User: The target is a pyridoxamine 5'-phosphate oxidase N-terminal domain-containing protein from a Gammaproteobacteria bacterium.

Target sequence: MAKRFNSEEERDLFLKEPRIASLMYWGAEPAPIGVPVWFEWDGKTVRMFAFRTTPKINHMKKNPNISVLAHNRIGEPEGWVAFDGIVRISDISVNEWRPFLDRVVPKYWDLSDPVYAEEIESWRAIPESFVWLDLNPVSIRSGGA

Starting minibinder: MSFFFLTPKQRKSLRKLSKVFNKEISEVNESDLDDDEKSKIKILIFQNYIALLREVGFFFFFF

Predicted complex (target, then binder):
Amino acid sequence: MAKRFNSEEERDLFLKEPRIASLMYWGAEPAPIGVPVWFEWDGKTVRMFAFRTTPKINHMKKNPNISVLAHNRIGEPEGWVAFDGIVRISDISVNEWRPFLDRVVPKYWDLSDPVYAEEIESWRAIPESFVWLDLNPVSIRSGGA
Amino acid sequence: MSFFFLTPKQRKSLRKLSKVFNKEISEVNESDLDDDEKSKIKILIFQNYIALLREVGFFFFFF
């Protein structure tokens, strides 16, 4: 049977499509925790972001082992990519923040709607309230039909 | 693309809160405070903004 992705180029095209990924991390309880996340894959790093004060930041500082899963939307051909490794948490500079938001937010929000456009302007104004969650994967797994 | 259906009242409140937030951030940026103090105050302004958004039913579960 053929692989779902026959090259890194094919996999990377799949990852450029708008996809809500699942971030899996360890909290205080035995079961792992999964939450939805926005991401950008640049061929080397999975870049995510979060509010600085969200509880998942403290959990990931204590145990930085994570997995990030991106998969097909309902109605697309079956496919998925998973990234495993150690998350790095770092401060955001305005020089990185605004271009990142310009590339990533339109994948997820319709910015012709003034509610979402105004919200992103508020985020652009305060990079200090967010942190990067960066993953250079130790393992990339994939599959599908 | 929207996570929530927003009522007209919720949309109006969200837009008003966003404008107040941006004004407050601009005032801090224009102040004579040093960069570390500006950052601390802006983080508190954002935390209050998020709390006010939650009062009108708007949540950012993805972040």

Reply: Every structure here, and every gain, loss or tie, is computed rather than measured.

User: What does the first trial, F3→N with N22→R in the binder, do?

Reply: It comes out far ahead in the prediction and becomes the baseline. Loop residue F3 lay against the target's W109; N3 instead meets Y116 and hydrogen-bonds to the backbone of D110. In the first helix, R22 keeps N22's hydrogen bond to target S122 and also reaches E121 and the E118 backbone. A long, positive side chain plausibly suits this acidic helix, but the changes share the credit.

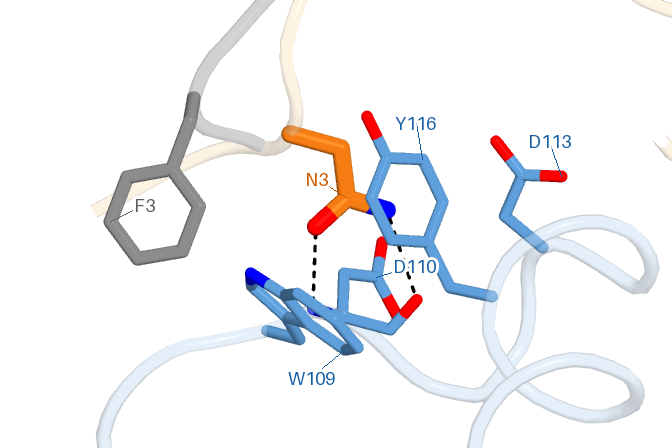
F3→N beside target W109, D110, D113 and Y116, with the old binder laid onto the new pose (old side chain gray, new orange, target blue). Here and below, any dashes link polar atoms that lie close in one sampled model; the text follows the consensus of the predictions, so the two can differ.

User: What about M1→H with K42→I?

Reply: The pair falls behind in the prediction. M1 only grazed the target's Y108, and H1 finds no stable partner. In the second helix, I42 still touches target I126 and E128 but cannot form the lysine's salt bridge to E128, a possible cause.

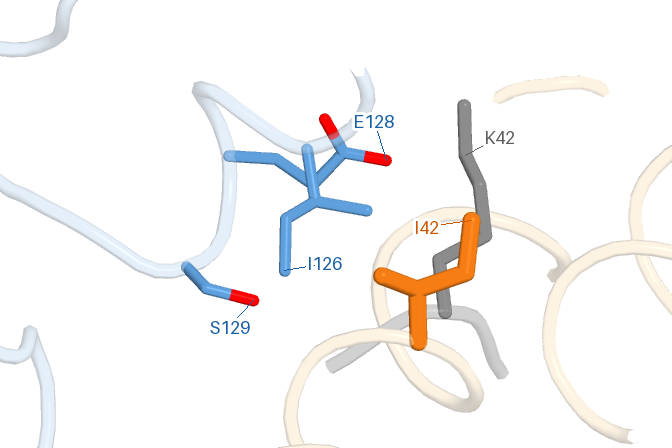
K42→I with target I126, E128 and S129.

User: And R22→Y with I43→Y?

Reply: This lands far behind, with no reliable placement of the binder predicted. R22 had hydrogen-bonded to the target's E118 and S122, and I43 had rested on E128. Without new contacts to read, the cause stays open.

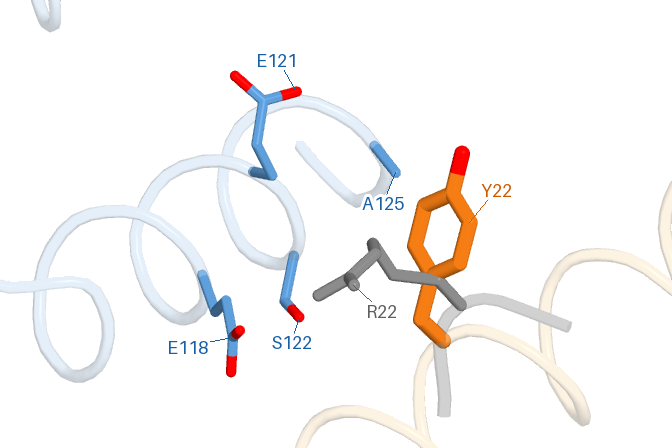
R22→Y with target E118, E121, S122 and A125.

User: How does F46→Q fare?

Reply: The prediction puts it far behind. From the second helix, F46 nestles among the target's F51, I126, S129 and F130. Glutamine keeps I126 and S129 but loses the phenylalanines, suggesting that this largely oily patch favors a nonpolar ring.

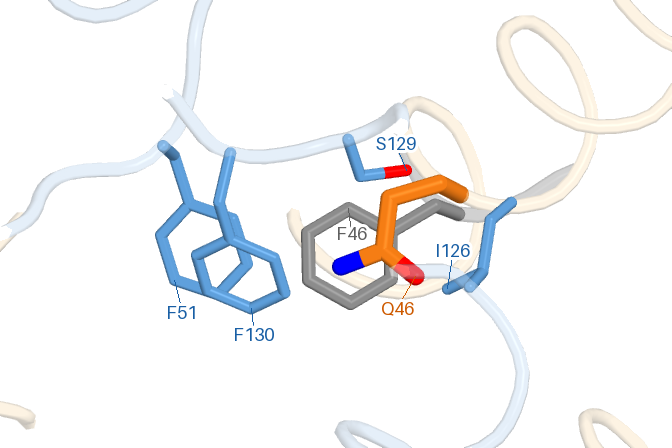
F46→Q with target F51, I126, S129 and F130.

User: What about R11→E with F46→L?

Reply: They come out far behind, and the predicted arrangement is too uncertain to read. In the first helix, R11 formed a salt bridge with the target's D113, which glutamate might repel. Leucine is oily but lacks F46's ring. Either change could be responsible.

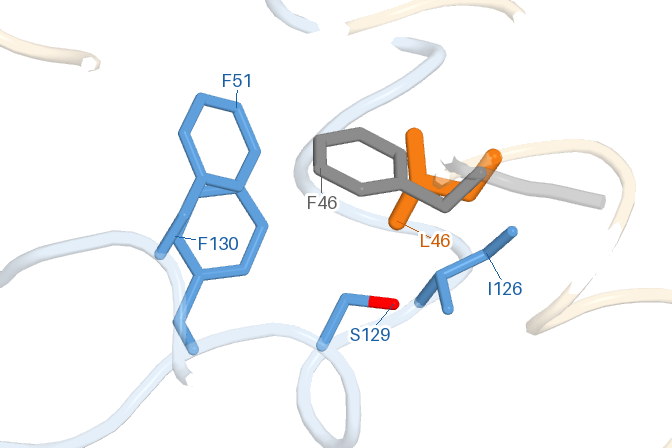
F46→L with target F51, I126, S129 and F130.

User: And F4→Q?

Reply: It comes out ahead in the prediction and joins the baseline. Both versions of this loop residue hydrogen-bond to the target's Y116 through the backbone, while binder R15 loses a salt bridge and S18 loses hydrogen bonds. The contacts do not explain the gain.

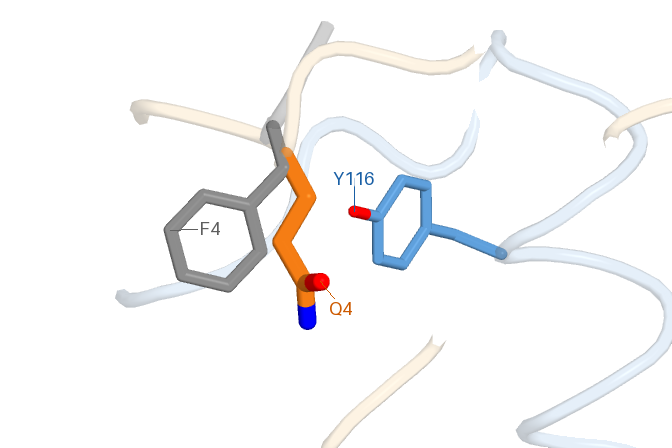
F4→Q with target Y116.

User: What happens with K42→L and F62→K?

Reply: The design drops far behind, with no dependable pose predicted. The changes remove the charge that paired with the target's E128 and put a charge in the binder's tail, where F62 covered target I20, P36 and W38. Both are plausible costs.

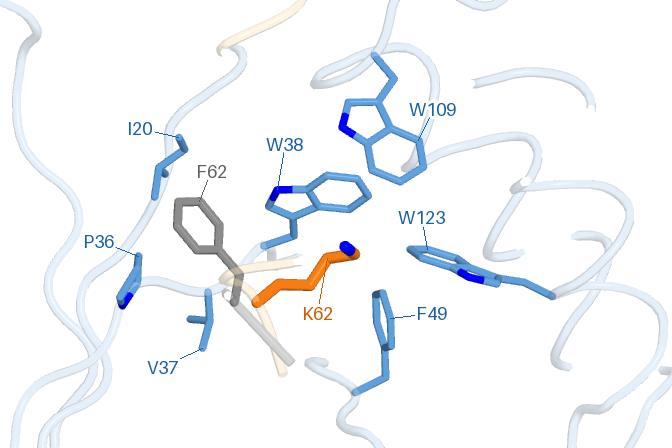
F62→K with target I20, P36, V37, W38, F49, W109 and W123.

User: How do M1→H and K42→I do on the current baseline?

Reply: Here the prediction leaves them far behind. H1 gives up M1's faint touch on the target's W109, and I42 again lacks the salt bridge to E128. Binder S18 and K19 also slip off target E118, so the effect extends beyond the changed positions.

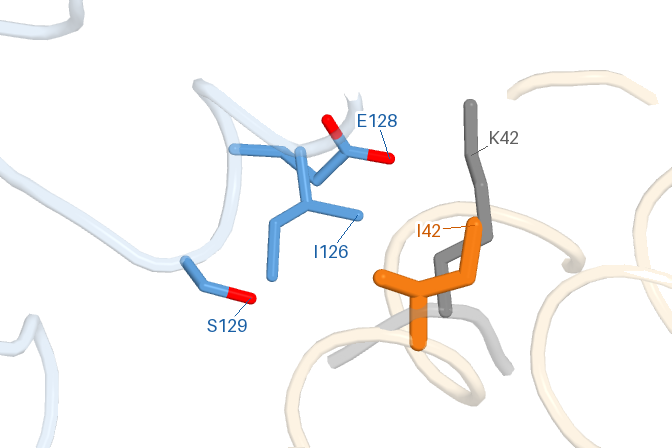
K42→I with target I126, E128 and S129.

User: What about R15→Y?

Reply: It comes out behind in the prediction. From the first helix, R15 stretches across the target's P114, V115 and E118. Tyrosine touches only E118, and binder S18 and K19 lose that residue. Arginine's flexibility and charge probably fit this surface better.

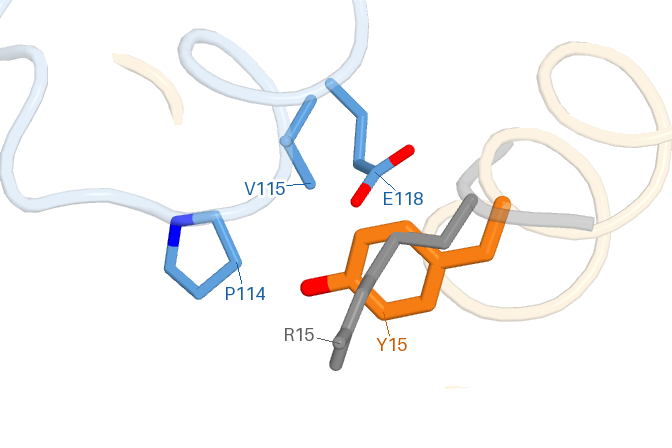
R15→Y with target P114, V115 and E118.

User: And I43→Y alone?

Reply: That finishes behind in the prediction. This second-helix position trades isoleucine's contact with the target's E128 for one with T53. The larger ring apparently gains too little from the exchange.

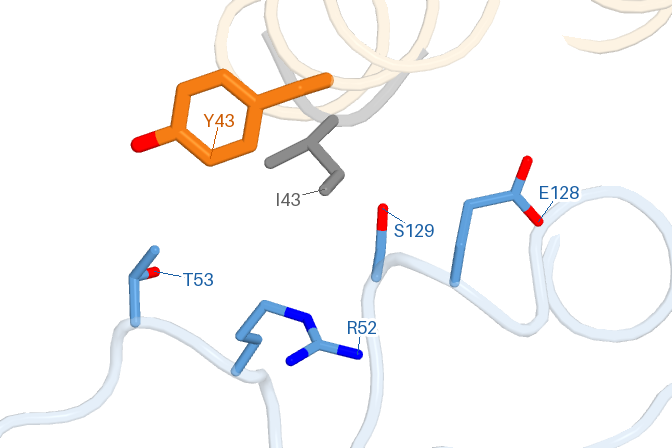
I43→Y with target R52, T53, E128 and S129.

User: What do R11→I and F46→Y do together?

Reply: They end up far behind in the prediction. I11 stays against the target's V115 but loses the salt bridge to D113. Y46 keeps the phenylalanine's partners and adds a hydrogen bond to target W123. The missing bridge or a hydroxyl in an oily site could be the cost; this trial cannot separate them.

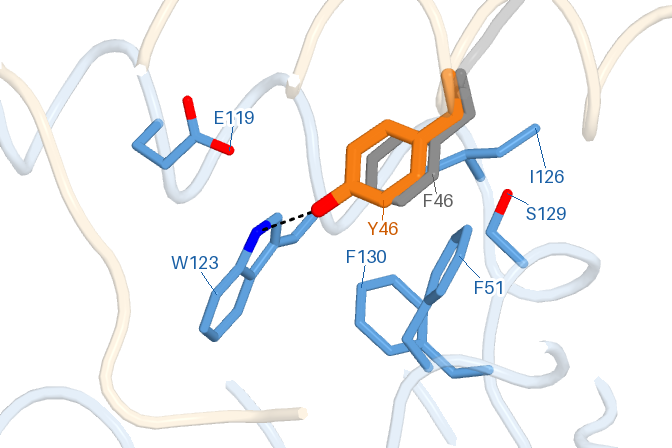
F46→Y with target F51, E119, W123, I126, S129 and F130.

User: How about L53→K?

Reply: The prediction places it ahead, and it enters the baseline. In the second helix, L53 hardly reached the target's E119. Lysine lies along it and forms a salt bridge, so matching the charge likely helps. Meanwhile, binder F58 and F63 take over from F60 against target W109.

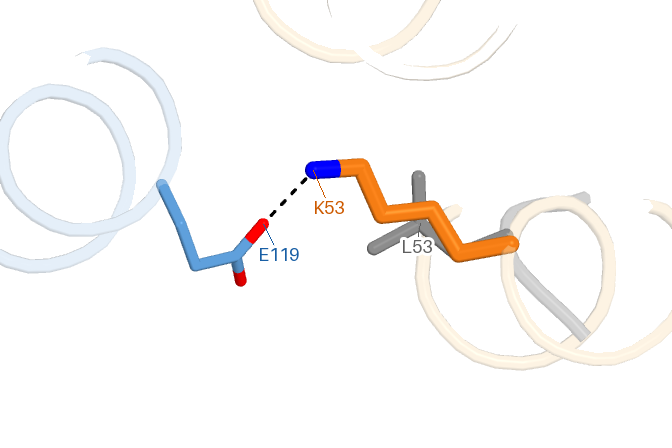
L53→K with target E119.

User: And K53→P with F63→D?

Reply: This comes out far behind in the prediction, and neither new residue holds a contact. Proline removes the bridge to the target's E119 and may distort the binder's helix. The terminal F63 had sat among target W38, F49, F51, W109 and W123, with backbone hydrogen bonds to F51 and K56. Aspartate seems ill suited to such aromatic surroundings, though both changes may contribute.

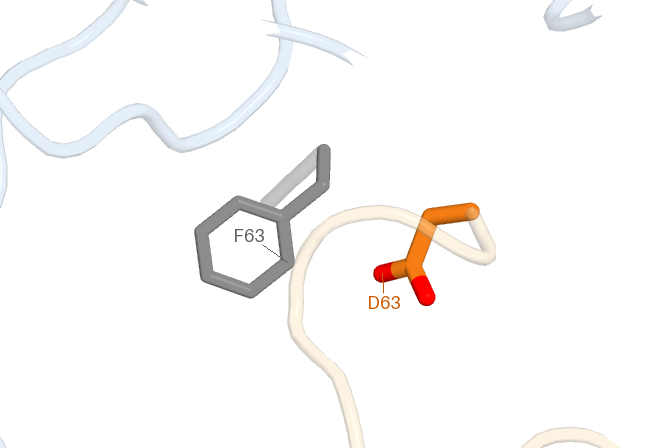
F63→D, with the old binder laid onto the new pose and no target residue close enough to draw.

User: What about F21→L with R22→E?

Reply: The prediction has them behind the baseline. In the first helix, L21 only skims the target's S122 and I126, which F21 covered. E22 loses all of arginine's contacts, including a salt bridge to target E118. Less bulk and charge repulsion could each play a part.

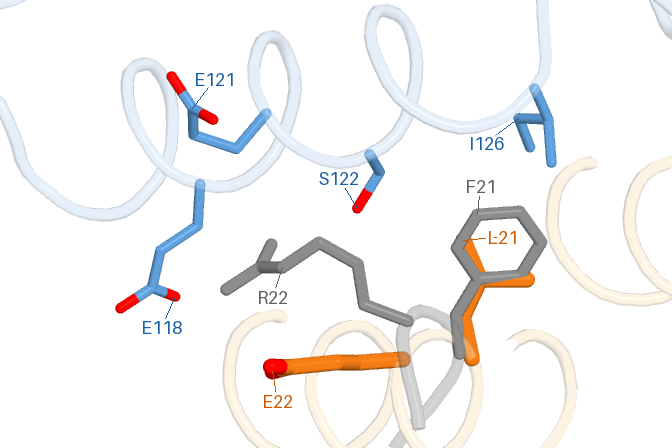
R22→E and F21→L with target E118, E121, S122 and I126.

User: And F62→A?

Reply: It comes out about level in the prediction, so the baseline keeps F62. Alanine retains the target's P36 but loses I20 and W38, while binder N3 regains target D110 and Y116. The ring appears dispensable, though those regained contacts may offset its loss.

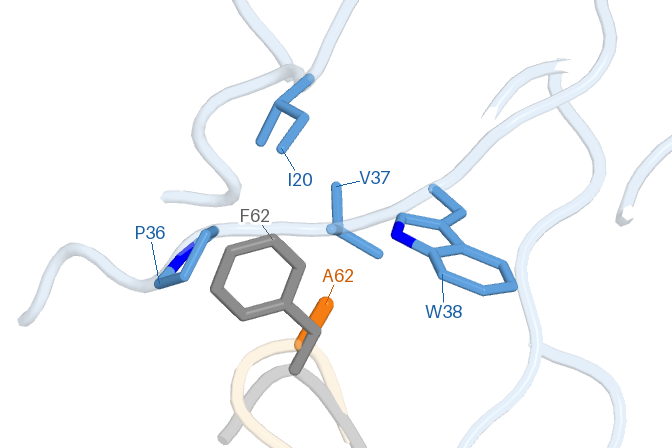
F62→A with target I20, P36, V37 and W38.

User: What happens with K42→G and F60→W?

Reply: They come out behind in the prediction. G42 loses the bridge to the target's E128 and only brushes I126 and S129. In the tail, F60 fitted against target F51, E119 and W123, whereas W60 makes no lasting contact. Tryptophan may be too bulky, but glycine could also loosen the helix.

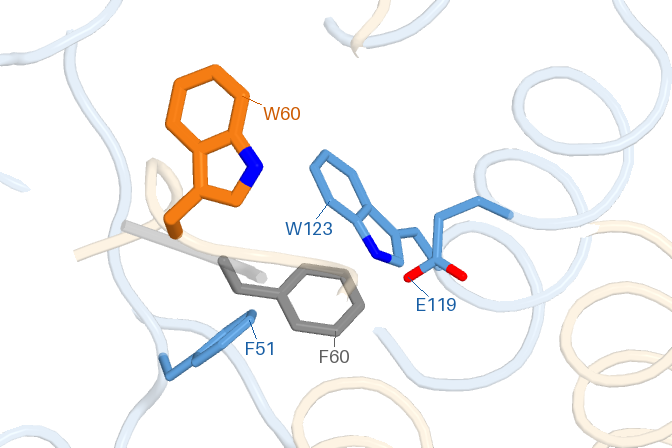
F60→W with target F51, E119 and W123.

User: Which design is best overall?

Reply: The one carrying F3→N, F4→Q, N22→R and L53→K. It comes out far ahead of the start, with a confidently predicted interface.

Final sequence: MSNQFLTPKQRKSLRKLSKVFRKEISEVNESDLDDDEKSKIKILIFQNYIALKREVGFFFFFF

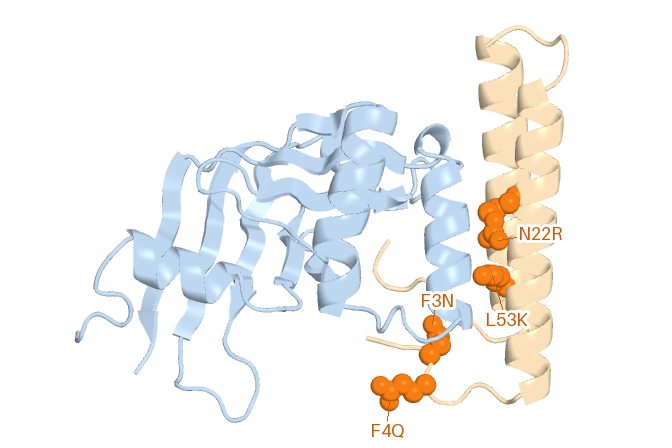
The whole final complex, with the target pale blue, the binder pale orange and side chains that differ from the start as orange spheres.

User: What does this target want from a binder?

Reply: The predictions favor long, positive side chains facing its acidic residues: binder R11 at target D113, R15 and R22 at E118, K42 at E128 and K53 at E119. Changes made alone support this at 15 and 53; the other positions were only changed in pairs.

They also favor phenylalanines on its nonpolar patches, most clearly binder F46 against target F51, I126 and F130. Paired changes suggest keeping F60 and F63 in the aromatic cluster around target F51 and W123, and F21 over I126. Binder position 62 tolerates alanine, and polar residues are acceptable at 3 and 4.

The predictions argue against glutamine at 46 and tyrosine at 15 or 43. More tentatively, they disfavor removing the positive charges, facing the target's acidic residues with glutamate, or putting charges in the binder's aromatic tail.